# Designing a minibinder for a Pontibacter histidine phosphatase family protein

Target, a histidine phosphatase family protein from Pontibacter: MKRTLLRQVWLLLLLLTAAACRQSPGGQEGSVAVVNPVDNNAQPTVVYLVRHAEKDISNPSEQDPDLTPGGLARAEALRDLLEEQEIAALYTTKYKRNRSTLQPLAEAEGLQMKVYEAHSFNSLKDTILKDHAGQTVVVVGHSNTVLPIIEEFGAKRPVPDISETQYDYLFKVTVLPDGTATVVTVNYGVASR

Starting binder: DDDDDDDGDERRRRRLLRILLRMMRGMSPAGRERVIARLRRMFPQSDEMDQVLAEVRERLRRQ

Co-folded model of the target and the binder:
């Protein structure tokens, strides 16, 4: 069995579905299905953004440090804060501390995390608005990326900076169907000083 | 070019990356790891330093 055969079958399926769509004008018969997409498009998209929780700095040779015990407690506080939200997706960077910040929420929601490139702000925004329009997602970033991501959605920068010891901001970005974006800032878990 | 609209954090990160790549390009792999470890001890809380050092290691690994 050739691996290229599977690729050719996939391409043929694309051609057959195009022909089937032309022969089966589901748009006419499926006019009922077309009626309902407006309700999903009327819902705002909500993006919760946080920095990763407290990083363990005890081993300077560790290239990808994970969370402190306080950071693990903060990850659980994030899960508890968002427990009543219907979360559609979880976005993390490749760093262990970012994944660990989402781990309690991921387990509670039965969701796998999606990895994004930390500094690809436009691509992240476009992916979220394409795949999760009208839904709620959670994004874990870094002290130097969370505010640029908020701005990429079109919301006003809510604070001038996030210091390297600040872990307790949660930003709720709301993107309306017309593309208007706003942000609300709250604190969660143990206060950072 | 919209450099005036760039976030100050992004401009600083790119500048730091250029400086560290220039400094480390001529070092042995062992020498680079010693410098990286020293920088991590000096800036232990910095997300920016973590990101730049990871990128330096990746860029120089391809040589």
């Amino acid at each position: 069995m050739k691996r290229t055969l599977l690729r050719q079958v996939w391409l043929l399926l694309l051609l057959l579905t195009a022909a089937a769509c032309r022969q089966s004008p589901g748009g006419q018969e499926g006019s009922v299905a077309v009626v309902n997409p407006v309700d999903n498009n009327a819902q705002p998209t909500v993006v919760y953004l946080v920095r990763h929780a407290e990083k363990d700095i005890s081993n300077p040779s560790e290239q990808d440090p994970d969370l402190t015990p306080g950071g693990l407690a903060r990850a659980e506080a994030l899960r508890d804060l968002l427990e009543e939200q219907e979360i559609a997706a979880l976005y993390t960077t490749k760093y262990k501390r970012n994944r660990s910040t989402l781990q309690p929420l991921a387990e509670a929601e039965g969701l796998q995390m999606k990895v994004y490139e930390a500094h690809s702000f436009n691509s992240l925004k476009d992916t979220i608005l394409k795949d999760h329009a009208g839904q709620t997602v959670v994004v874990v970033g870094h002290s130097n990326t969370v505010l640029p991501i908020i701005e990429e959605f079109g919301a006003k920068r809510p604070v001038p900076d996030i210091s390297e010891t600040q872990y307790d901001y949660l930003f709720k970005v709301t993107v309306l169907p017309d593309g208007t974006a706003t942000v609300v800032t709250v604190n969660y878990g143990v206060a950072s000083r | 070019d919209d450099d005036d609209d760039d976030d100050g954090d992004e401009r600083r990160r790119r500048r730091l990356l250029r400086i560290l790549l220039r400094m480390m390009r001529g070092m042995s792999p062992a020498g680079r790891e010693r410098v990286i470890a020293r920088l991590r001890r000096m800036f232990p809380q910095s997300d920016e330093m973590d990101q730049v050092l990871a990128e330096v290691r990746e860029r120089l690994r391809r040589q």

All structures and binding effects described here are computed predictions, not measurements.

## Trial 1

Problem: Is R57K, in the binder's third helix, predicted to be good or bad for binding?

Solution: Neither, so the starting design remains the running best. Although the binder shifts position, lysine rests against the target's Q63 and hydrogen-bonds to it as arginine does. Either long, basic side chain seems adequate.

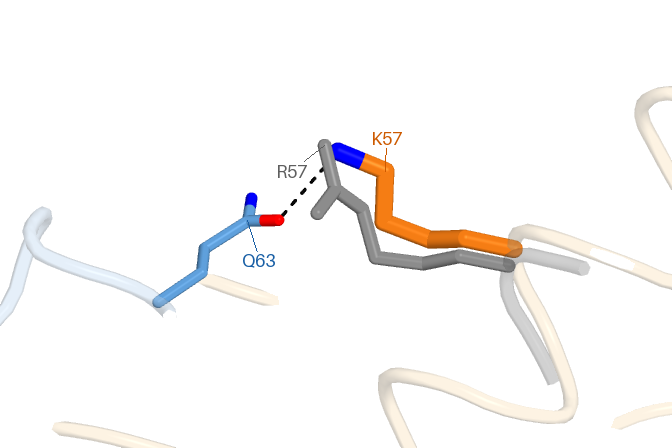
R57K beside target Q63, with the old side chain gray, the new one orange and the target's residues blue. Throughout, dashed lines are the polar contacts of just the one model drawn; a bond that most other predictions lack is treated as absent in the text.

## Trial 2

Problem: Up, down or flat: predicted binding after D47K, in the binder's third helix?

Solution: Far down, and the change is dropped. D47 forms salt bridges with the target's R51 and R97, hydrogen-bonds to its H52 and S143, and lies against its H142. With lysine, no reliable binding arrangement emerges. A positive charge is probably repelled by this arginine-lined pocket.

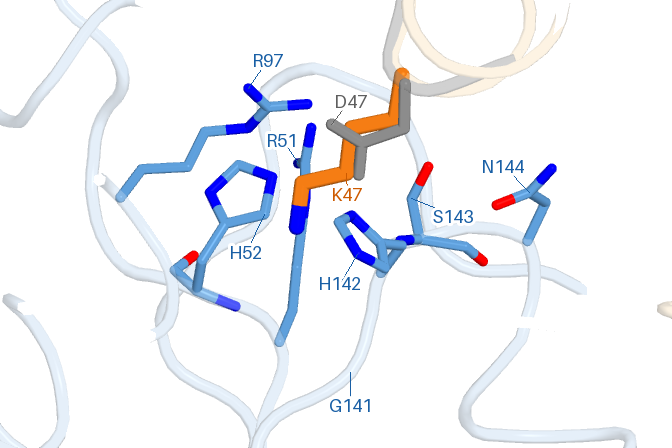
D47K, overlaid on the earlier design's pose, among target R51, H52, R97, H142 and S143.

## Trial 3

Problem: Can A37V, in the binder's second helix, be expected to benefit engagement of the target?

Solution: Yes, and the variant becomes the running best. Alanine only grazes the target's P60, while valine brushes both P60 and S61. The branched side chain may fit this loop more closely, though the added contact is light.

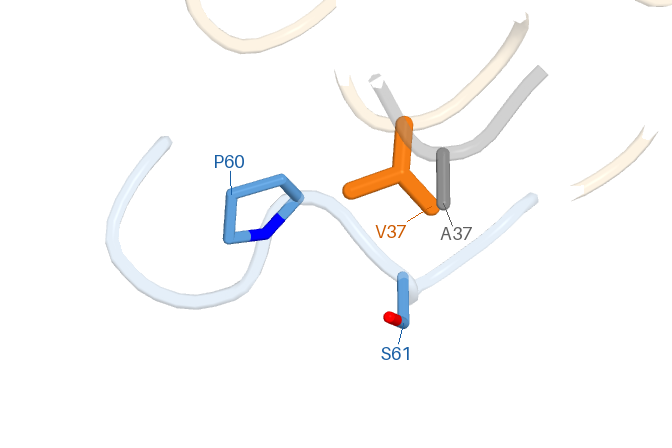
A37V next to target P60 and S61.

## Trial 4

Problem: Suppose the binder carried D47Y. Would it be predicted to bind more poorly?

Solution: Yes, far more poorly, so aspartate stays. In the running best, D47 pairs with the target's R51 and hydrogen-bonds to its H52 and S143. The tyrosine variant cannot be placed with confidence. A bulky, neutral ring gives up the salt bridge and probably crowds the pocket.

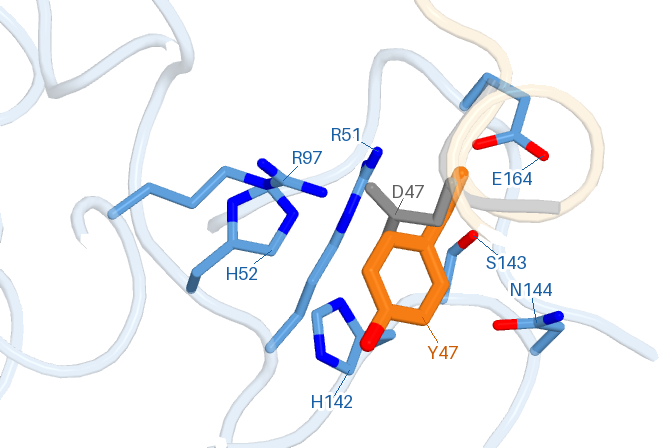
D47Y, overlaid on the earlier design's pose, with target R51, H52, H142 and S143.

## Trial 5

Problem: Is E48A, in the binder's third helix, good or bad for modelled binding?

Solution: Neither, and it is not kept. Glutamate and alanine both merely skim the target's N144 and E164. Elsewhere, binder D9 trades its salt bridge with target R157 for contact with N144. Despite sitting next to D47, this side chain appears to contribute little.

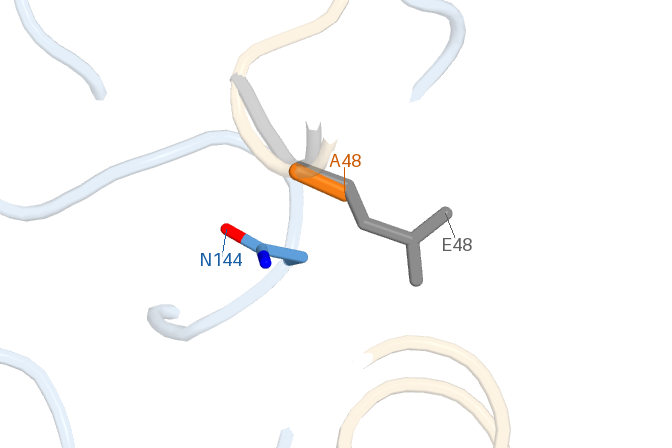
E48A near target N144.

## Trial 6

Problem: Does predicted binding go up, go down or stay flat with D7P+A54D, in the binder's opening loop and third helix?

Solution: It goes up, and both changes enter the running best. Neither aspartate nor proline at position 7 holds a lasting contact in this comparison. At position 54, alanine scarcely reaches the target's Y95, whereas aspartate hydrogen-bonds to it. That bond could help, as could a stiffer, less acidic loop, but the credit cannot be assigned to either change alone.

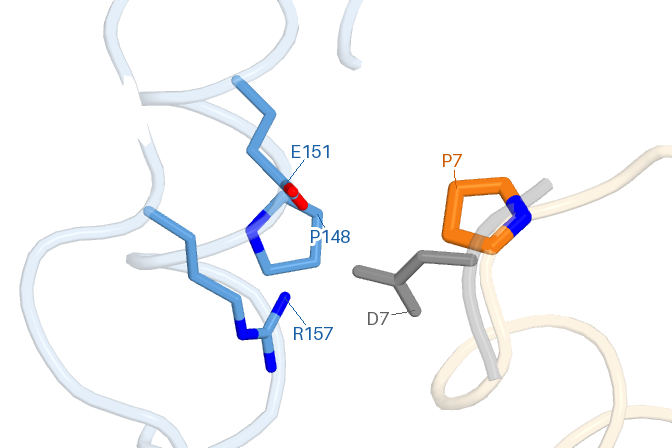
D7P with target P148, E151 and R157.

## Trial 7

Problem: Can P44D, in the loop between the binder's second and third helices, be regarded as beneficial in the prediction?

Solution: No, it is detrimental, and proline stays. Both residues lie against the target's I57 and hydrogen-bond through their backbone to its K55, so the contacts do not explain the loss. A charged group may be a poor neighbor for the hydrophobic isoleucine.

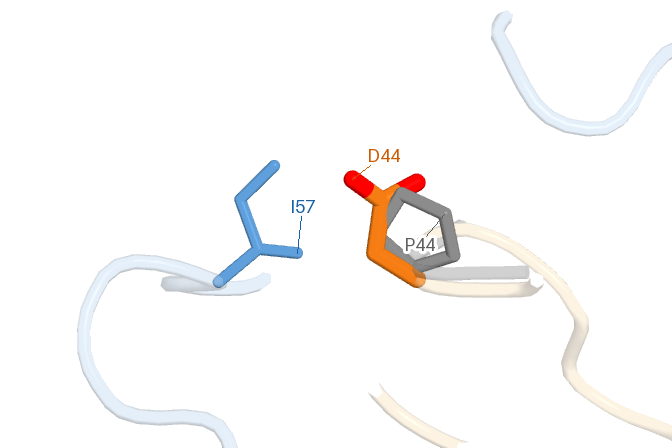
P44D beside target I57.

## Trial 8

Problem: Suppose D5T were present in the binder's opening loop. Would predicted binding be poorer?

Solution: No, about as good as before, and the running best stands. Neither residue stays in touch with the target. Binder Q45 picks up contact with target I57, without evident benefit.

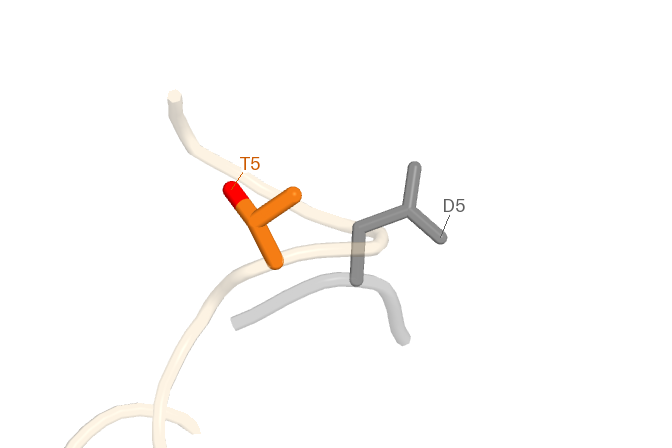
D5T, with the old binder overlaid on the new pose and no target residue close enough to draw.

## Trial 9

Problem: Good or bad for predicted binding: P44G, in the binder's loop ahead of the third helix?

Solution: Neither, and it is not adopted. Glycine keeps the backbone hydrogen bond to target K55 but loses proline's contact with target I57. Binder Q45 leaves the target's E164 and engages I57 and K55, while binder D47 gains a salt bridge to K55. These adjustments may compensate, and the proline ring seems dispensable.

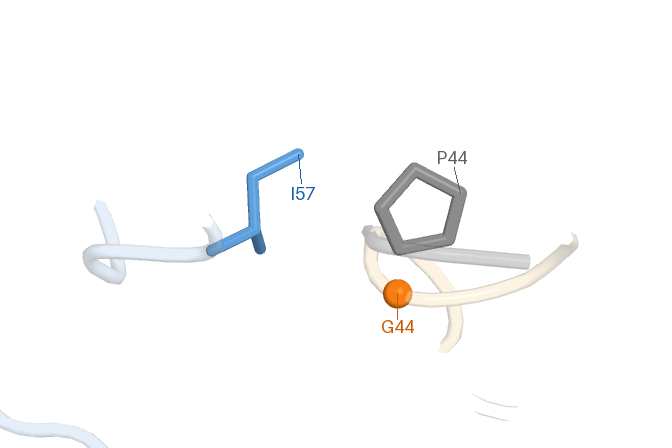
P44G beside target I57.

## Trial 10

Problem: Up, down or flat: computed binding after E33A, in the binder's second helix?

Solution: Flat, so the running best is unchanged. Position 33 has no persistent target contact with either side chain, which probably explains the tolerance. Binder R57 gains a hydrogen bond to target Q63, to little overall effect.

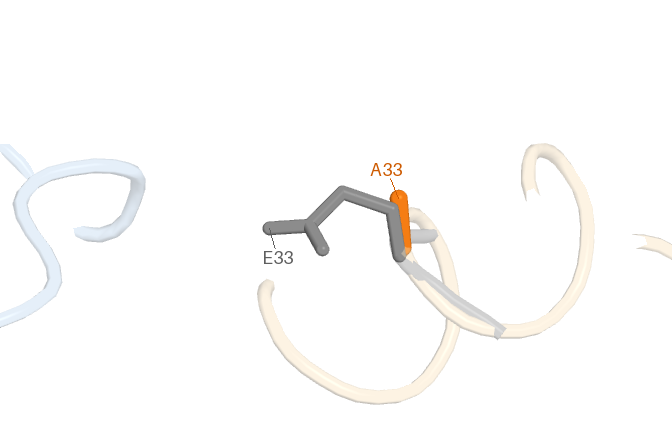
E33A, with the old binder overlaid on the new pose and no target residue within drawing range.

## Trial 11

Problem: Can V37A, which restores the binder's original residue, be expected to help it engage the target?

Solution: No, it is detrimental, and valine is retained. V37 now sits against the target's S61, a contact alanine cannot sustain, and binder R40 loses its hydrogen bond to the backbone of target E62. New contacts from binder Q45, D47 and R57 do not make up the difference. Together with trial 3, this suggests that valine helps seat the second helix on the target's loop.

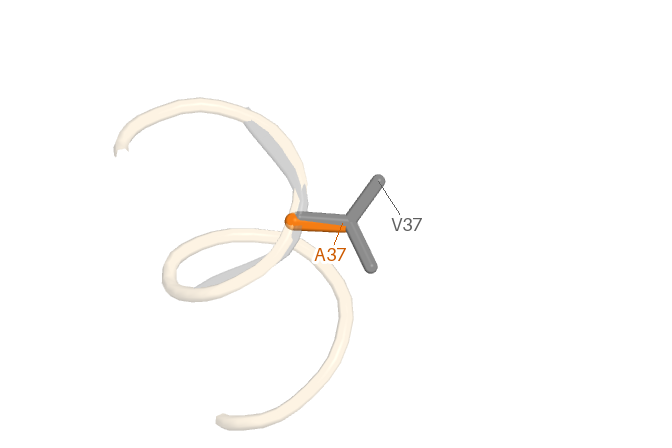
V37A, with the old binder overlaid on the new pose and no target residue near enough to show.

## Trial 12

Problem: Suppose the binder carried R13Y+D47N, in its first and third helices. Would it be a poorer binder in the prediction?

Solution: Yes, a far poorer one, and neither change is kept. In the running best, R13 lies against and hydrogen-bonds to the target's H119, while D47 pairs with its R51. The variant finds no dependable placement. Asparagine has aspartate's size without its charge, making the lost salt bridge a suspect, but this trial cannot separate the changes.

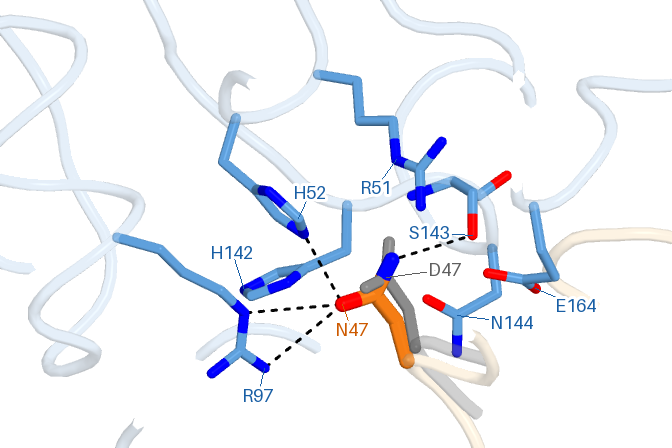
D47N among target R51, H52, R97, H142 and S143.

## Trial 13

Problem: Is D47R, in the binder's third helix, predicted to be good or bad for binding?

Solution: Very bad, and it is discarded. Aspartate's network with the target's R51, H52 and S143 gives way to a complex with no well-defined arrangement. Arginine is long and positive, whereas every result at this position fits a pocket that prefers a small anion.

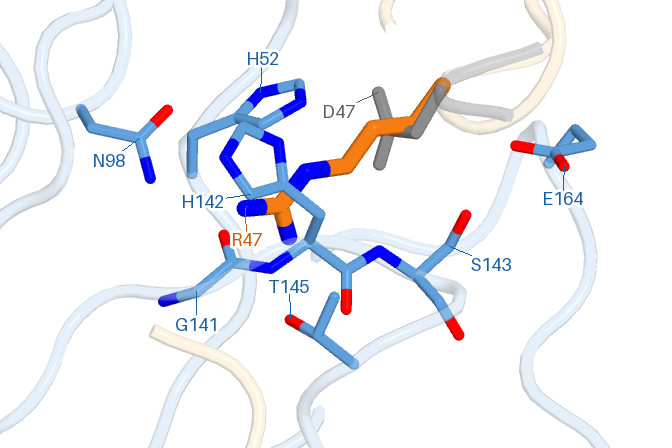
D47R, overlaid on the earlier design's pose, near target H52, H142, S143 and E164.

## Trial 14

Problem: Up, down or flat: modelled binding after R40K+P44S, in the binder's second helix and the following loop?

Solution: Sharply down, and both are dropped. R40 rests on the target's P60 and hydrogen-bonds to its E62 backbone, while lysine bonds to its Q63 backbone instead. Serine preserves proline's contacts with target K55 and I57. Binder V37 loses target S61, and binder Q45 loses target R51 and E164, although Q45 and D47 gain other partners. A loosened grip on the P60 loop may be responsible, but neither change is tested alone.

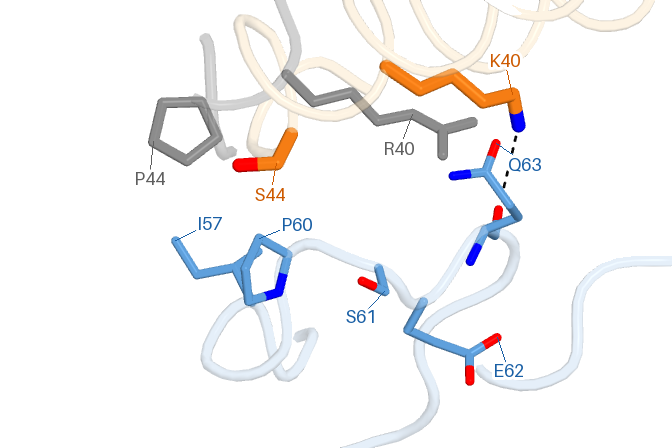
R40K+P44S with target I57, P60, S61, E62 and Q63.

## Trial 15

Problem: Can D50R, in the binder's third helix, be regarded as beneficial for predicted engagement?

Solution: No, it is severely detrimental, so aspartate stays. D50 forms salt bridges with the target's K55 and R97, and with arginine the binder's placement becomes uncertain. Reversing the charge probably turns attraction into repulsion.

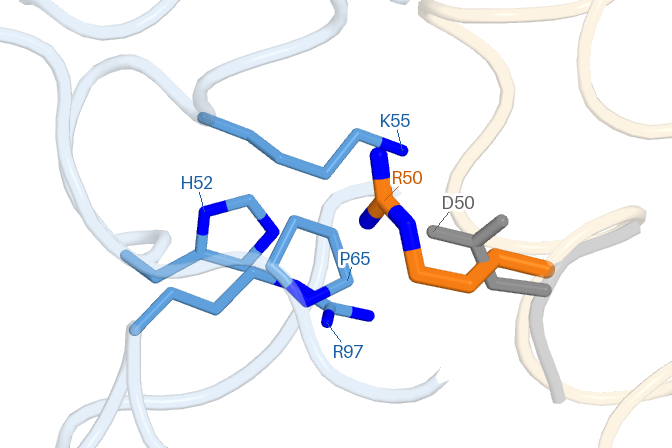
D50R, overlaid on the earlier design's pose, with target H52, K55, P65 and R97.

## Trial 16

Problem: Suppose the same binder position carried D50E. Would binding be expected to weaken?

Solution: Yes, and the change is not kept. Glutamate maintains the salt bridges to the target's K55 and R97 and adds contact with its P65. Binder Q45, D47 and E48 gain contacts too, so the contacts alone do not account for the decline. The longer, more flexible side chain may fit less comfortably, suggesting that length matters here as well as charge.

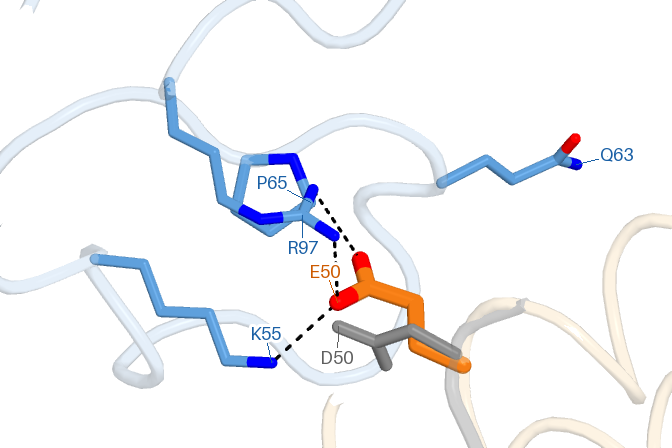
D50E with target K55, Q63, P65 and R97.

## Trial 17

Problem: Good or bad for computed binding: D9E, in the binder's first helix?

Solution: Good, and this becomes the running best. D9 forms a salt bridge with the target's R157 but lies near its similarly charged D161. Glutamate keeps the bridge, no longer sits close to D161, and settles against the target's N144 and P148. Extra reach seems useful here, and glutamate also generally suits a helix better than aspartate.

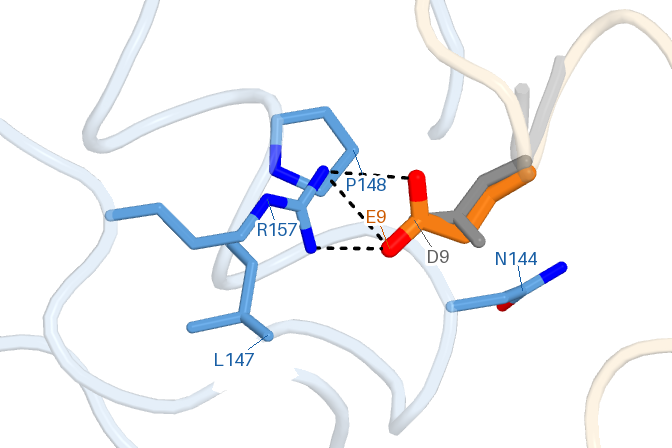
D9E with target N144, L147, P148 and R157.

## Trial 18

Problem: Up, down or flat: predicted binding after R13Y alone, in the binder's first helix?

Solution: Flat, so arginine stays. Tyrosine still lies against the target's H119 but loses the hydrogen bond. Meanwhile, binder D47 gains a salt bridge with target R97, and binder D54 leans on target Y95. This tolerance points to D47N as the likely cause of the large loss in trial 12, although the running best has since acquired D9E.

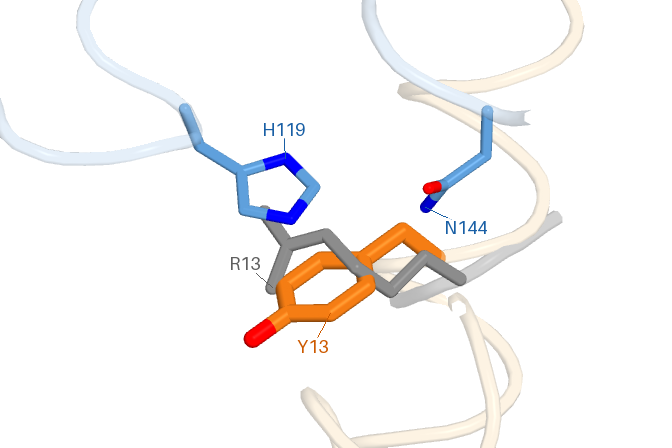
R13Y beside target H119 and N144.

## The final design

The best design overall carries D7P+D9E+A37V+A54D. It is predicted to bind far better than the starting design, and its interface is modelled with confidence.

Final binder: DDDDDDPGEERRRRRLLRILLRMMRGMSPAGRERVIVRLRRMFPQSDEMDQVLDEVRERLRRQ

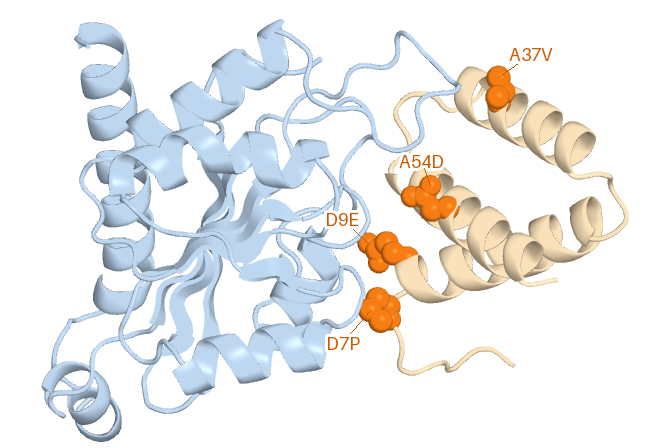
The whole final complex, with the target pale blue, the binder pale orange and the side chains that differ from the start as orange spheres.

## What this target wants from a binder

The predictions favor short acidic side chains at binder positions 47 and 50. D47 occupies the pocket formed by the target's R51, H52, H142 and S143, while D50 pairs with its K55 and R97. Avoid positive charge at either position, an aromatic ring or probably even a neutral amide at 47, and the longer glutamate at 50.

Around this core, the predictions favor glutamate at binder position 9, reaching the target's R157, N144 and P148, and valine at 37, against its S61. Binder P7 and D54, which in the final design contact target P148 and Y95 respectively, are supported only as a pair. Binder E10, R41, Q45, S46 and Q51 also line the interface, but their preferences are untested.

At binder position 44, proline or glycine is preferred to aspartate, and R40K+P44S is best avoided. The predictions leave more freedom elsewhere on the binder: position 13 accepts arginine or tyrosine against target H119, position 57 accepts arginine or lysine against target Q63, and the acids at 5, 33 and 48 can each be replaced by the small neutral residue tried there with little effect.